# Minibinder contacts on a bacterial flavin reductase

The binder covers a patch of bacterial flavin reductase made up of a helix with polar side chains, the loop that follows it, and neighboring strands and loops that expose tryptophans and several basic residues. The binder is a 76-residue minibinder built from three helices and a short tail.

Target sequence: MPFSIADNAVTKAFQNIGNEWALLSAGNEKHFNTMTISWGSLGFIWQQPVITVLVRPQRYTHEFMDEFENFSVSFYDRKYRNALNILGTQSGRDTNKIALSGLTPAFVDGVPTFKDAYLTVIAHRIYRGQMESAGFLIPAVDEEFYPKKDYHTVYFAELVKTVGKNQELVENQ

Starting binder sequence: SKLEEYMKMIDDTIKYMDENNEDLDSEGSKFLSGLLSILLAVLDGKIDPAELGLTKEEVIELTEYYERKIAQKFPN

Computed backbone of the complex, before any changes:
Amino acid sequence: MPFSIADNAVTKAFQNIGNEWALLSAGNEKHFNTMTISWGSLGFIWQQPVITVLVRPQRYTHEFMDEFENFSVSFYDRKYRNALNILGTQSGRDTNKIALSGLTPAFVDGVPTFKDAYLTVIAHRIYRGQMESAGFLIPAVDEEFYPKKDYHTVYFAELVKTVGKNQELVENQ
Amino acid sequence: SKLEEYMKMIDDTIKYMDENNEDLDSEGSKFLSGLLSILLAVLDGKIDPAELGLTKEEVIELTEYYERKIAQKFPN
Repeated sequence: MPFSIADNAVTKAFQNIGNEWALLSAGNEKHFNTMTISWGSLGFIWQQPVITVLVRPQRYTHEFMDEFENFSVSFYDRKYRNALNILGTQSGRDTNKIALSGLTPAFVDGVPTFKDAYLTVIAHRIYRGQMESAGFLIPAVDEEFYPKKDYHTVYFAELVKTVGKNQELVENQ
Repeated sequence: SKLEEYMKMIDDTIKYMDENNEDLDSEGSKFLSGLLSILLAVLDGKIDPAELGLTKEEVIELTEYYERKIAQKFPN
């Protein structure tokens, strides 16, 4: 099946993630965490759209990614950049950083996100992989990005739902 | 130049953090976060770029440099 118009918005958001960043959120209405991410991808695997997110093992959000089946990736206009700055430079082992960000929590089918996002992707985990030194076919990449050996856990997840300010673009999934 | 001095300050802070195994919630992390907040306030019109000794175009360039460095330091 070809992608819909809503898939174009998601595709562009993931293509720009390195410059625009995003928030990775996991948990439920009683307990959730979020962190700023600048790495991720959208592809087609197992006959469906699949997103890939990466989380270092020491991040508080890593615990939530391992506990909860669903998570969100959300994207923001430039005016929210300082919120992403806060959420990407502070640990979330308490809820204080979310309050400091000034973003307003919201939930889509119980999955945490923020009302402020122009686009939220809800994803369901399919596969959890662990990067390790032996996997780097170019040793310089290992040396540059993992000098402390804190290799990312990689989550592959199916795209379940897309929510955004332009409902026509996101509901066609 | 003043722009180059700020860029070096960012680089030196990141280098110090790498050498001392600093991560989130460190003094280096808080310094970098605060600097970006100031740059964003300049671009939002809340602070005159001249207070940093820079033109607006130079603040834009510095902000993009800083954001790239932060993303490299804390990639997920």

Nothing here is measured in the lab: the structures are predicted, and each effect is called from the model's assessment of the interface. Each variant is made from the running best and compared with it. Mutations are always in the binder.

## The loop after helix 1 and the start of helix 2

Relative to the starting design, the pair p.Leu24Val and p.Ser29Ala seems, in the prediction, to favor complex formation. In the binder's loop, Leu24 lies against target Arg59, Thr89 and Gln90, whereas the shorter Val24 leaves Arg59 and touches Ser91. In helix 2, Ala29 gives up the serine's hydrogen bond to the backbone of target Thr89 and only grazes that residue. The backbone of binder Asp18 also gains a hydrogen bond to target Lys148. Compact side chains may let this corner sit closer, but neither mutation can be credited alone. Both are carried forward as the running best.

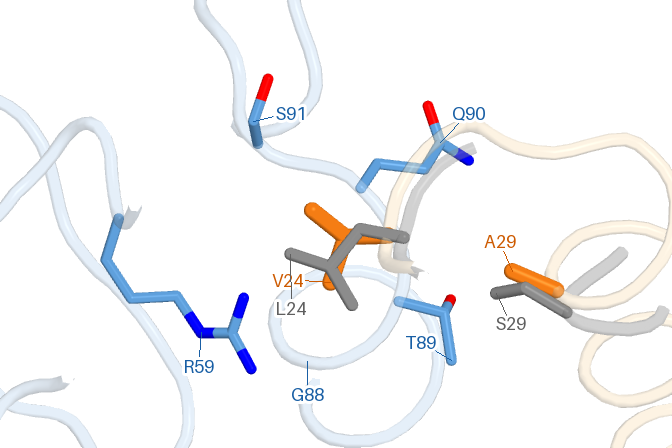
p.Leu24Val and p.Ser29Ala beside target Arg59 and Gly88 to Ser91, with old side chains in gray, new ones in orange and target residues in blue. Each close-up shows one of several predicted models, with close polar atoms joined by dashes; a bond that most other predictions lack is treated as absent in the text.

In the model, p.Ala29Glu comes out far behind the running best. Glutamate makes more local contact than alanine, resting on target Thr89 and Gln90 and hydrogen bonding to the Gln90 backbone. However, binder Asp18 and Asn21 lose their hydrogen bonds to target Lys148, and binder Asp23 loses one to target Gln58. Fitting a long, charged side chain here probably displaces the neighboring loop.

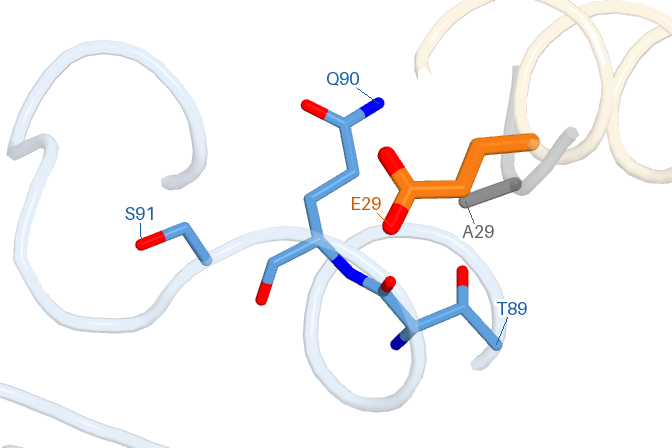
p.Ala29Glu near target Thr89, Gln90 and Ser91, with the old binder laid onto the new pose.

## Helix 3 and the loop facing target Lys148 and Thr89

Introduce p.Gln72Arg and the prediction is an improvement in binding. Gln72, in helix 3, has no lasting contact with the target. Arginine reaches target Glu144, lies against it and forms a salt bridge, while binder Ala71 makes contact with target Trp21. The likely benefit is that a long, positive side chain recruits an acidic residue the glutamine leaves unused. Arg72 joins the running best.

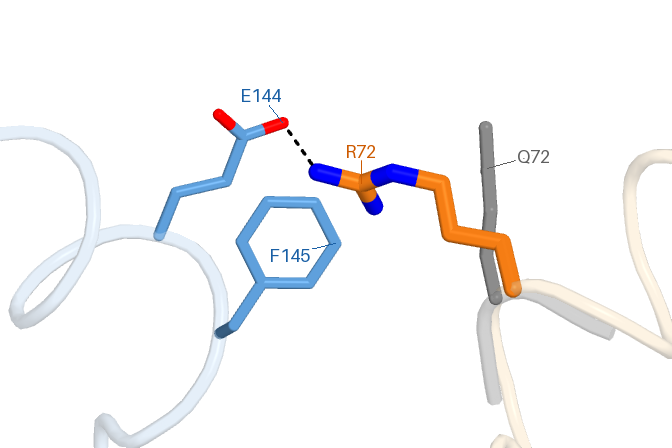
p.Gln72Arg with target Glu144 and Phe145.

With p.Asn21Asp installed, the design is expected to be an equivalent binder. This loop position only brushes target Lys148, before and after. A negative charge near a lysine might seem useful, but no salt bridge forms, and the running best keeps Asn21.

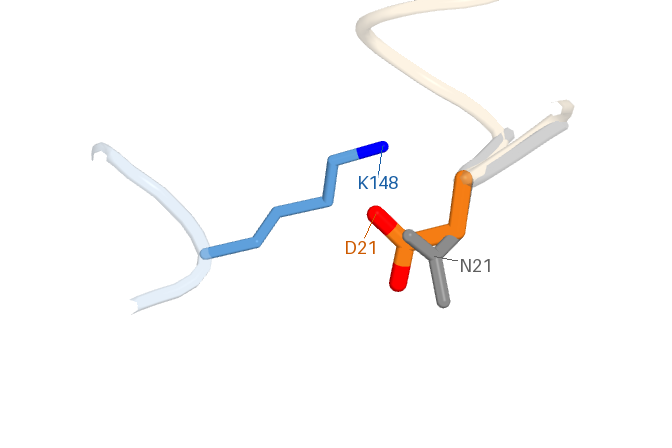
p.Asn21Asp beside target Lys148.

Computed for p.Glu67Pro: much weaker binding to the target. Glu67, in helix 3, rests on target Trp21 and forms salt bridges with target Arg78 and Arg81. Proline still touches the tryptophan but loses both bridges, and binder Ala71 loses its own contact with Trp21. Proline also lacks the backbone NH that a helix relies on, so distortion may add to the cost of removing the charge.

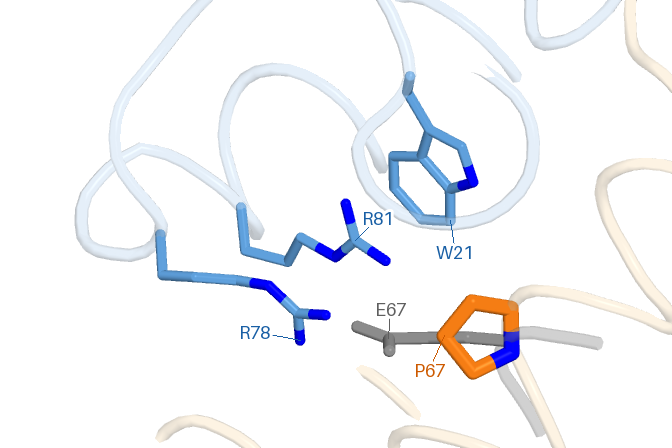
p.Glu67Pro with target Trp21, Arg78 and Arg81.

If p.Asn21Glu is applied, predicted binding stays flat. The longer side chain now lies against target Lys148, but again without a salt bridge. Solvent probably screens the charges at this edge of the interface, and the mutation is not kept.

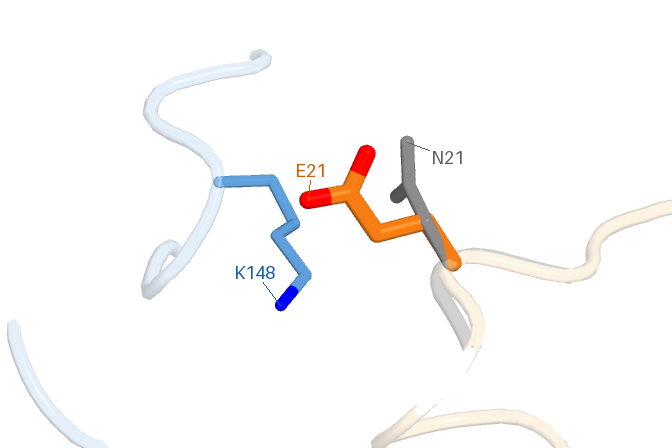
p.Asn21Glu beside target Lys148.

Relative to the running best, p.Glu67Asp is predicted to strongly disfavor complex formation. Aspartate keeps the contact with target Trp21 and both salt bridges to target Arg78 and Arg81, so charge alone is not enough. Elsewhere, binder Ser37 loses its hydrogen bond to target Asn85, and binder Ala71 comes off Trp21. With a side chain one carbon shorter, the binder may have to shift to reach the arginines, and aspartate is also a poorer helix former than glutamate.

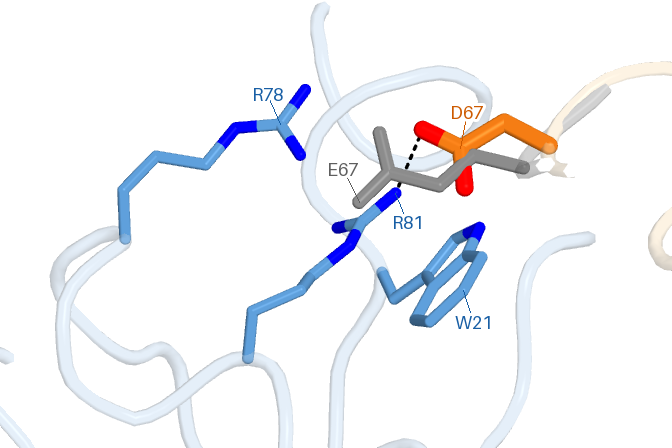
p.Glu67Asp with target Trp21, Arg78 and Arg81.

If p.Val24Ile is tested, it is expected to come out level with the running best. Isoleucine keeps target Thr89 and Ser91 but trades Gln90 for Arg59, and binder Asn21 settles against target Lys148. The extra carbon appears to redistribute contact without improving it, so Val24 stays.

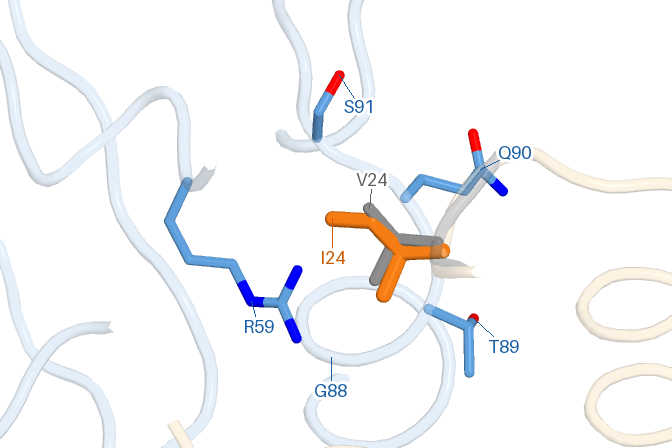
p.Val24Ile among target Arg59 and Gly88 to Ser91.

## The tail and the surface around target Ser38 and Thr89

Introduce p.Pro75Phe and the model gives an improvement in binding. In the binder's tail, Pro75 touches target Trp39 and its backbone hydrogen bonds to target His152. Phenylalanine instead lies against target Trp21, Thr36, Ile37 and Gly88, with its backbone hydrogen bonded to target Ser38. Binder Asn76 rearranges, losing contact with target Ile37 and the backbones of Ser38 and Trp39 while gaining a hydrogen bond to target Arg56. The ring probably helps by filling a largely nonpolar recess, and replacing proline also frees a backbone NH. Phe75 is carried forward.

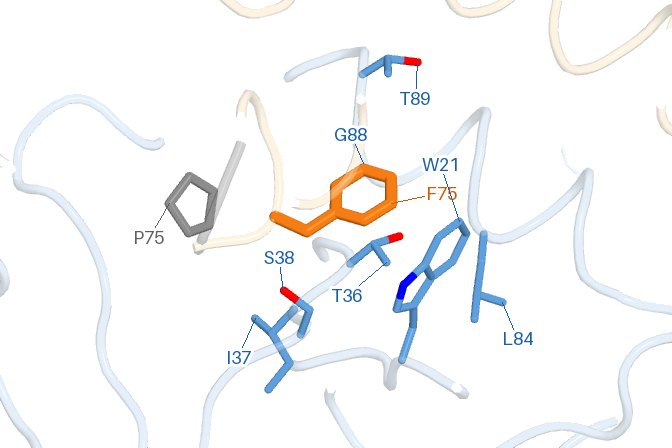
p.Pro75Phe with target Trp21, Thr36, Ile37, Ser38, Leu84, Gly88 and Thr89.

With p.Asp25Ile installed, the design is predicted to be a far inferior binder. Asp25 ties the binder's loop to the target through a backbone-to-backbone hydrogen bond with Thr89, contact with Gln90, and hydrogen bonds to both the backbone and side chain of Ser91. Isoleucine has no polar side-chain atoms and keeps only a glancing contact with Thr89. The binder's hydrogen bonds to target Lys148 and the salt bridge from binder Asp23 to target Arg59 also disappear, suggesting that Asp25 positions the whole loop.

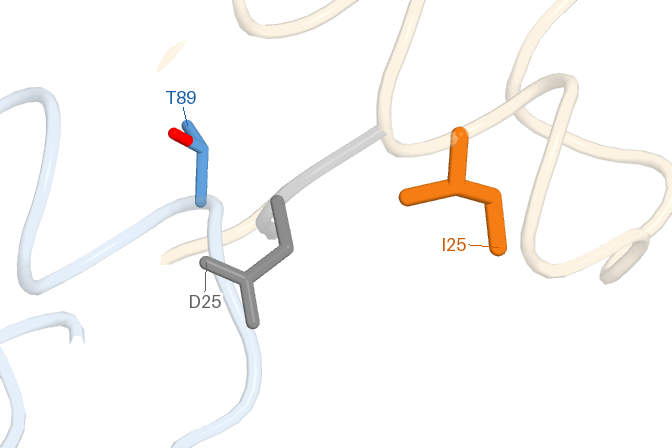
p.Asp25Ile near target Thr89, with the old binder laid onto the new pose.

Computed for p.Ile70Lys together with p.Ala71Val: much weaker binding. In helix 3, Ile70 hardly reaches target Thr89, whereas lysine lies against it and hydrogen bonds to target Asn85. Val71 keeps the alanine's contact with target Trp21 and adds target Ser38. In the tail, binder Phe75 cedes its hydrogen bonds with Ser38 to binder Asn76. Partial burial of a charge or crowding by valine could outweigh the new contacts, but the two effects cannot be separated.

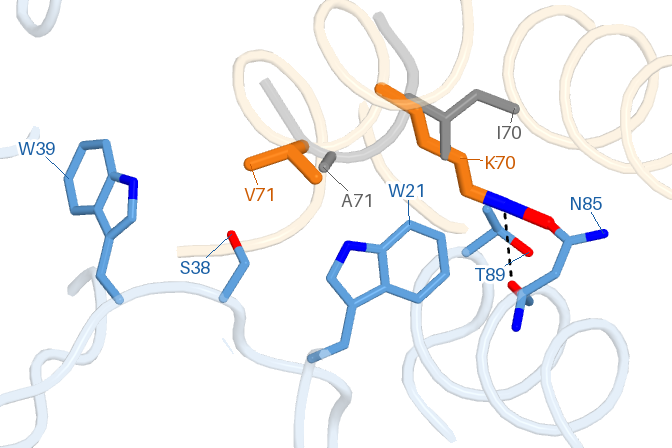
p.Ile70Lys and p.Ala71Val with target Trp21, Ser38, Trp39, Asn85 and Thr89.

If p.Val24Ala is applied, predicted binding goes down sharply. Alanine retains only target Gln90, losing Thr89 and Ser91, and the tail again swaps its hydrogen bonds to target Ser38. A methyl group seems too small to cover the stretch of target loop that valine and isoleucine both span.

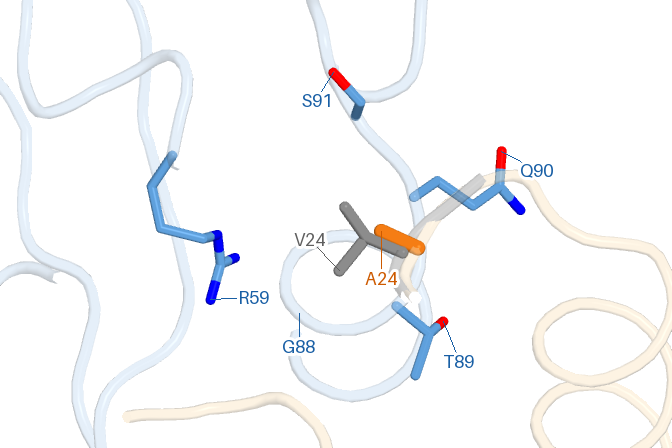
p.Val24Ala among target Arg59 and Gly88 to Ser91.

Relative to the running best, which now carries Phe75, p.Val24Ile again seems to leave modelled complex formation unaffected. Isoleucine touches target Arg59, Thr89 and Ser91 as before, and it is not kept. Binder Arg72 loses its salt bridge to target Glu144, and binder Phe75 loses its backbone-to-backbone bond with target Ser38. Since this comes at no clear net cost, the tail's shifts are a doubtful explanation for the declines in other variants.

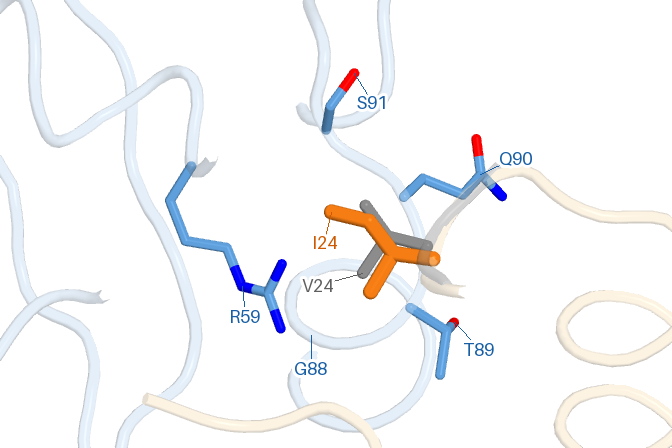
p.Val24Ile with target Arg59, Gly88, Thr89, Gln90 and Ser91.

## The target's basic residues and Asn85

Tested together, p.Asp23Met and p.Glu67Arg are predicted to fall far behind the running best. In the binder's loop, Met23 loses the aspartate's salt bridge to target Arg59 and finds no stable partner. Arg67 still touches target Trp21 and hydrogen bonds to the backbone of target Asn19, but it puts a positive charge beside target Arg78 and Arg81. Repulsion there is a plausible cause, consistent with the other replacements of Glu67, although the share due to Met23 is unknown.

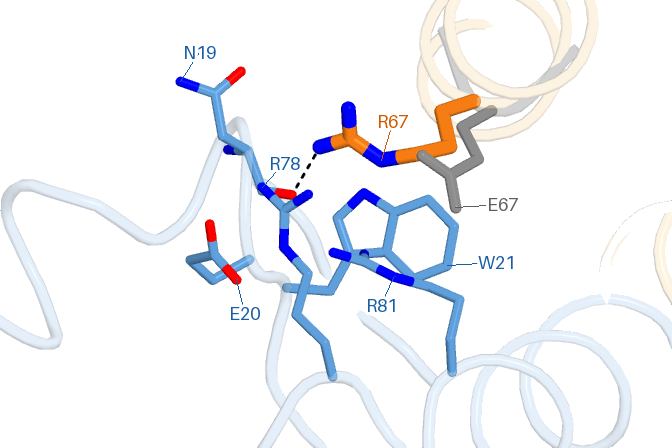
p.Glu67Arg with target Asn19, Glu20, Trp21, Arg78 and Arg81.

Introduce p.Leu36Gln and the computed result is a large decline in binding. Leu36, in helix 2, rests on target Asn85. Glutamine keeps that contact and adds a hydrogen bond, as does binder Tyr66. However, binder Ser33 loses its backbone hydrogen bond to Asn85 and its hold on target Thr89. A polar group here may disrupt the existing network, so a polar target residue does not always call for a polar partner.

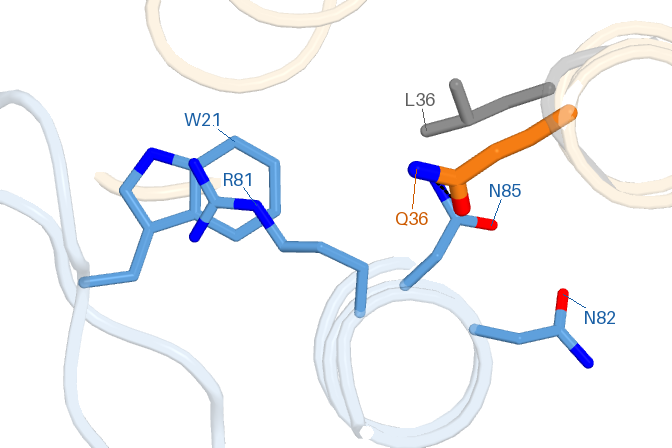
p.Leu36Gln with target Trp21, Arg81, Asn82 and Asn85.

With p.Asp18Glu installed, the model predicts an equivalent binder. This helix 1 residue hydrogen bonds to target Lys148 through its backbone, which probably explains why a longer side chain makes little difference. The tail's bonds to target Ser38 shift once more, and Asp18 stays.

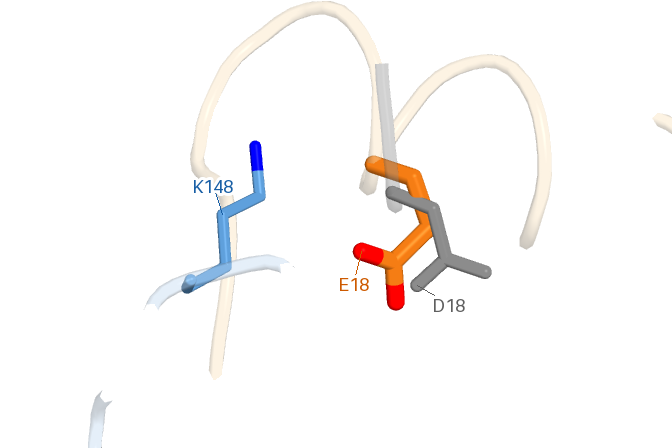
p.Asp18Glu beside target Lys148.

Computed for p.Asn76Ser: essentially unaltered binding. At the tip of the tail, serine keeps the asparagine's contact with target Trp39 and hydrogen bond to target Arg56, and adds backbone hydrogen bonds to target Arg56 and His152. Either small polar residue appears adequate, and the running best keeps Asn76.

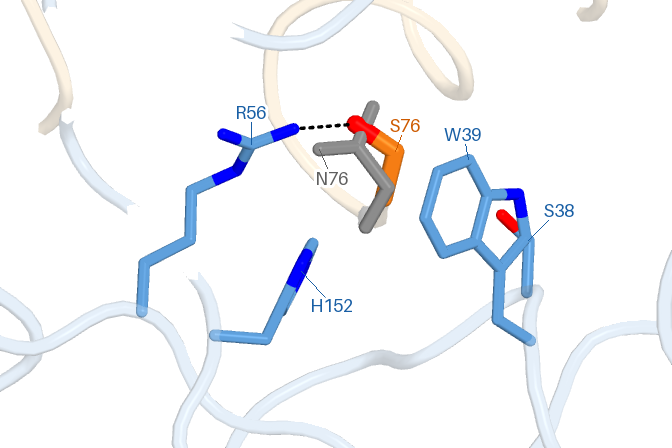
p.Asn76Ser with target Ser38, Trp39, Arg56 and His152.

## The interface as a whole

The best design overall carries p.Leu24Val, p.Ser29Ala, p.Gln72Arg and p.Pro75Phe. Its interface is modelled with confidence, and it is predicted to bind far better than the starting design.

Final binder sequence: SKLEEYMKMIDDTIKYMDENNEDVDSEGAKFLSGLLSILLAVLDGKIDPAELGLTKEEVIELTEYYERKIARKFFN

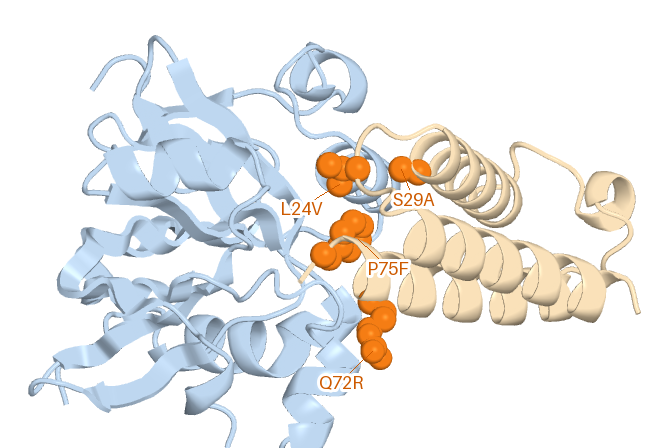
The final complex, with the target in pale blue, the binder in pale orange and the side chains that differ from the start as orange spheres.

Against the target's Thr89 to Ser91 loop, the predictions favor a hydrogen-bonding aspartate at binder position 25, valine or isoleucine at 24, and a small residue at 29. Along the target helix, they favor leucine at binder position 36, flanked by Ser33 and Ser37, which hydrogen bond to target Asn85. Binder position 67 does best with glutamate, whose charge and length both appear to suit target Arg78 and Arg81. Arginine at binder position 72, facing target Glu144, and phenylalanine at 75, beside target Trp21 and Ile37, each improve predicted binding. Binder positions 18, 21 and 76 tolerate the similar polar residues tried.

The predictions disfavor shrinking binder position 24 to alanine, placing isoleucine at 25 or glutamate at 29, putting glutamine at 36, and replacing Glu67, even with aspartate. They also disfavor Lys70 combined with Val71. In these models, new local contacts often fail to help when established ones nearby are lost.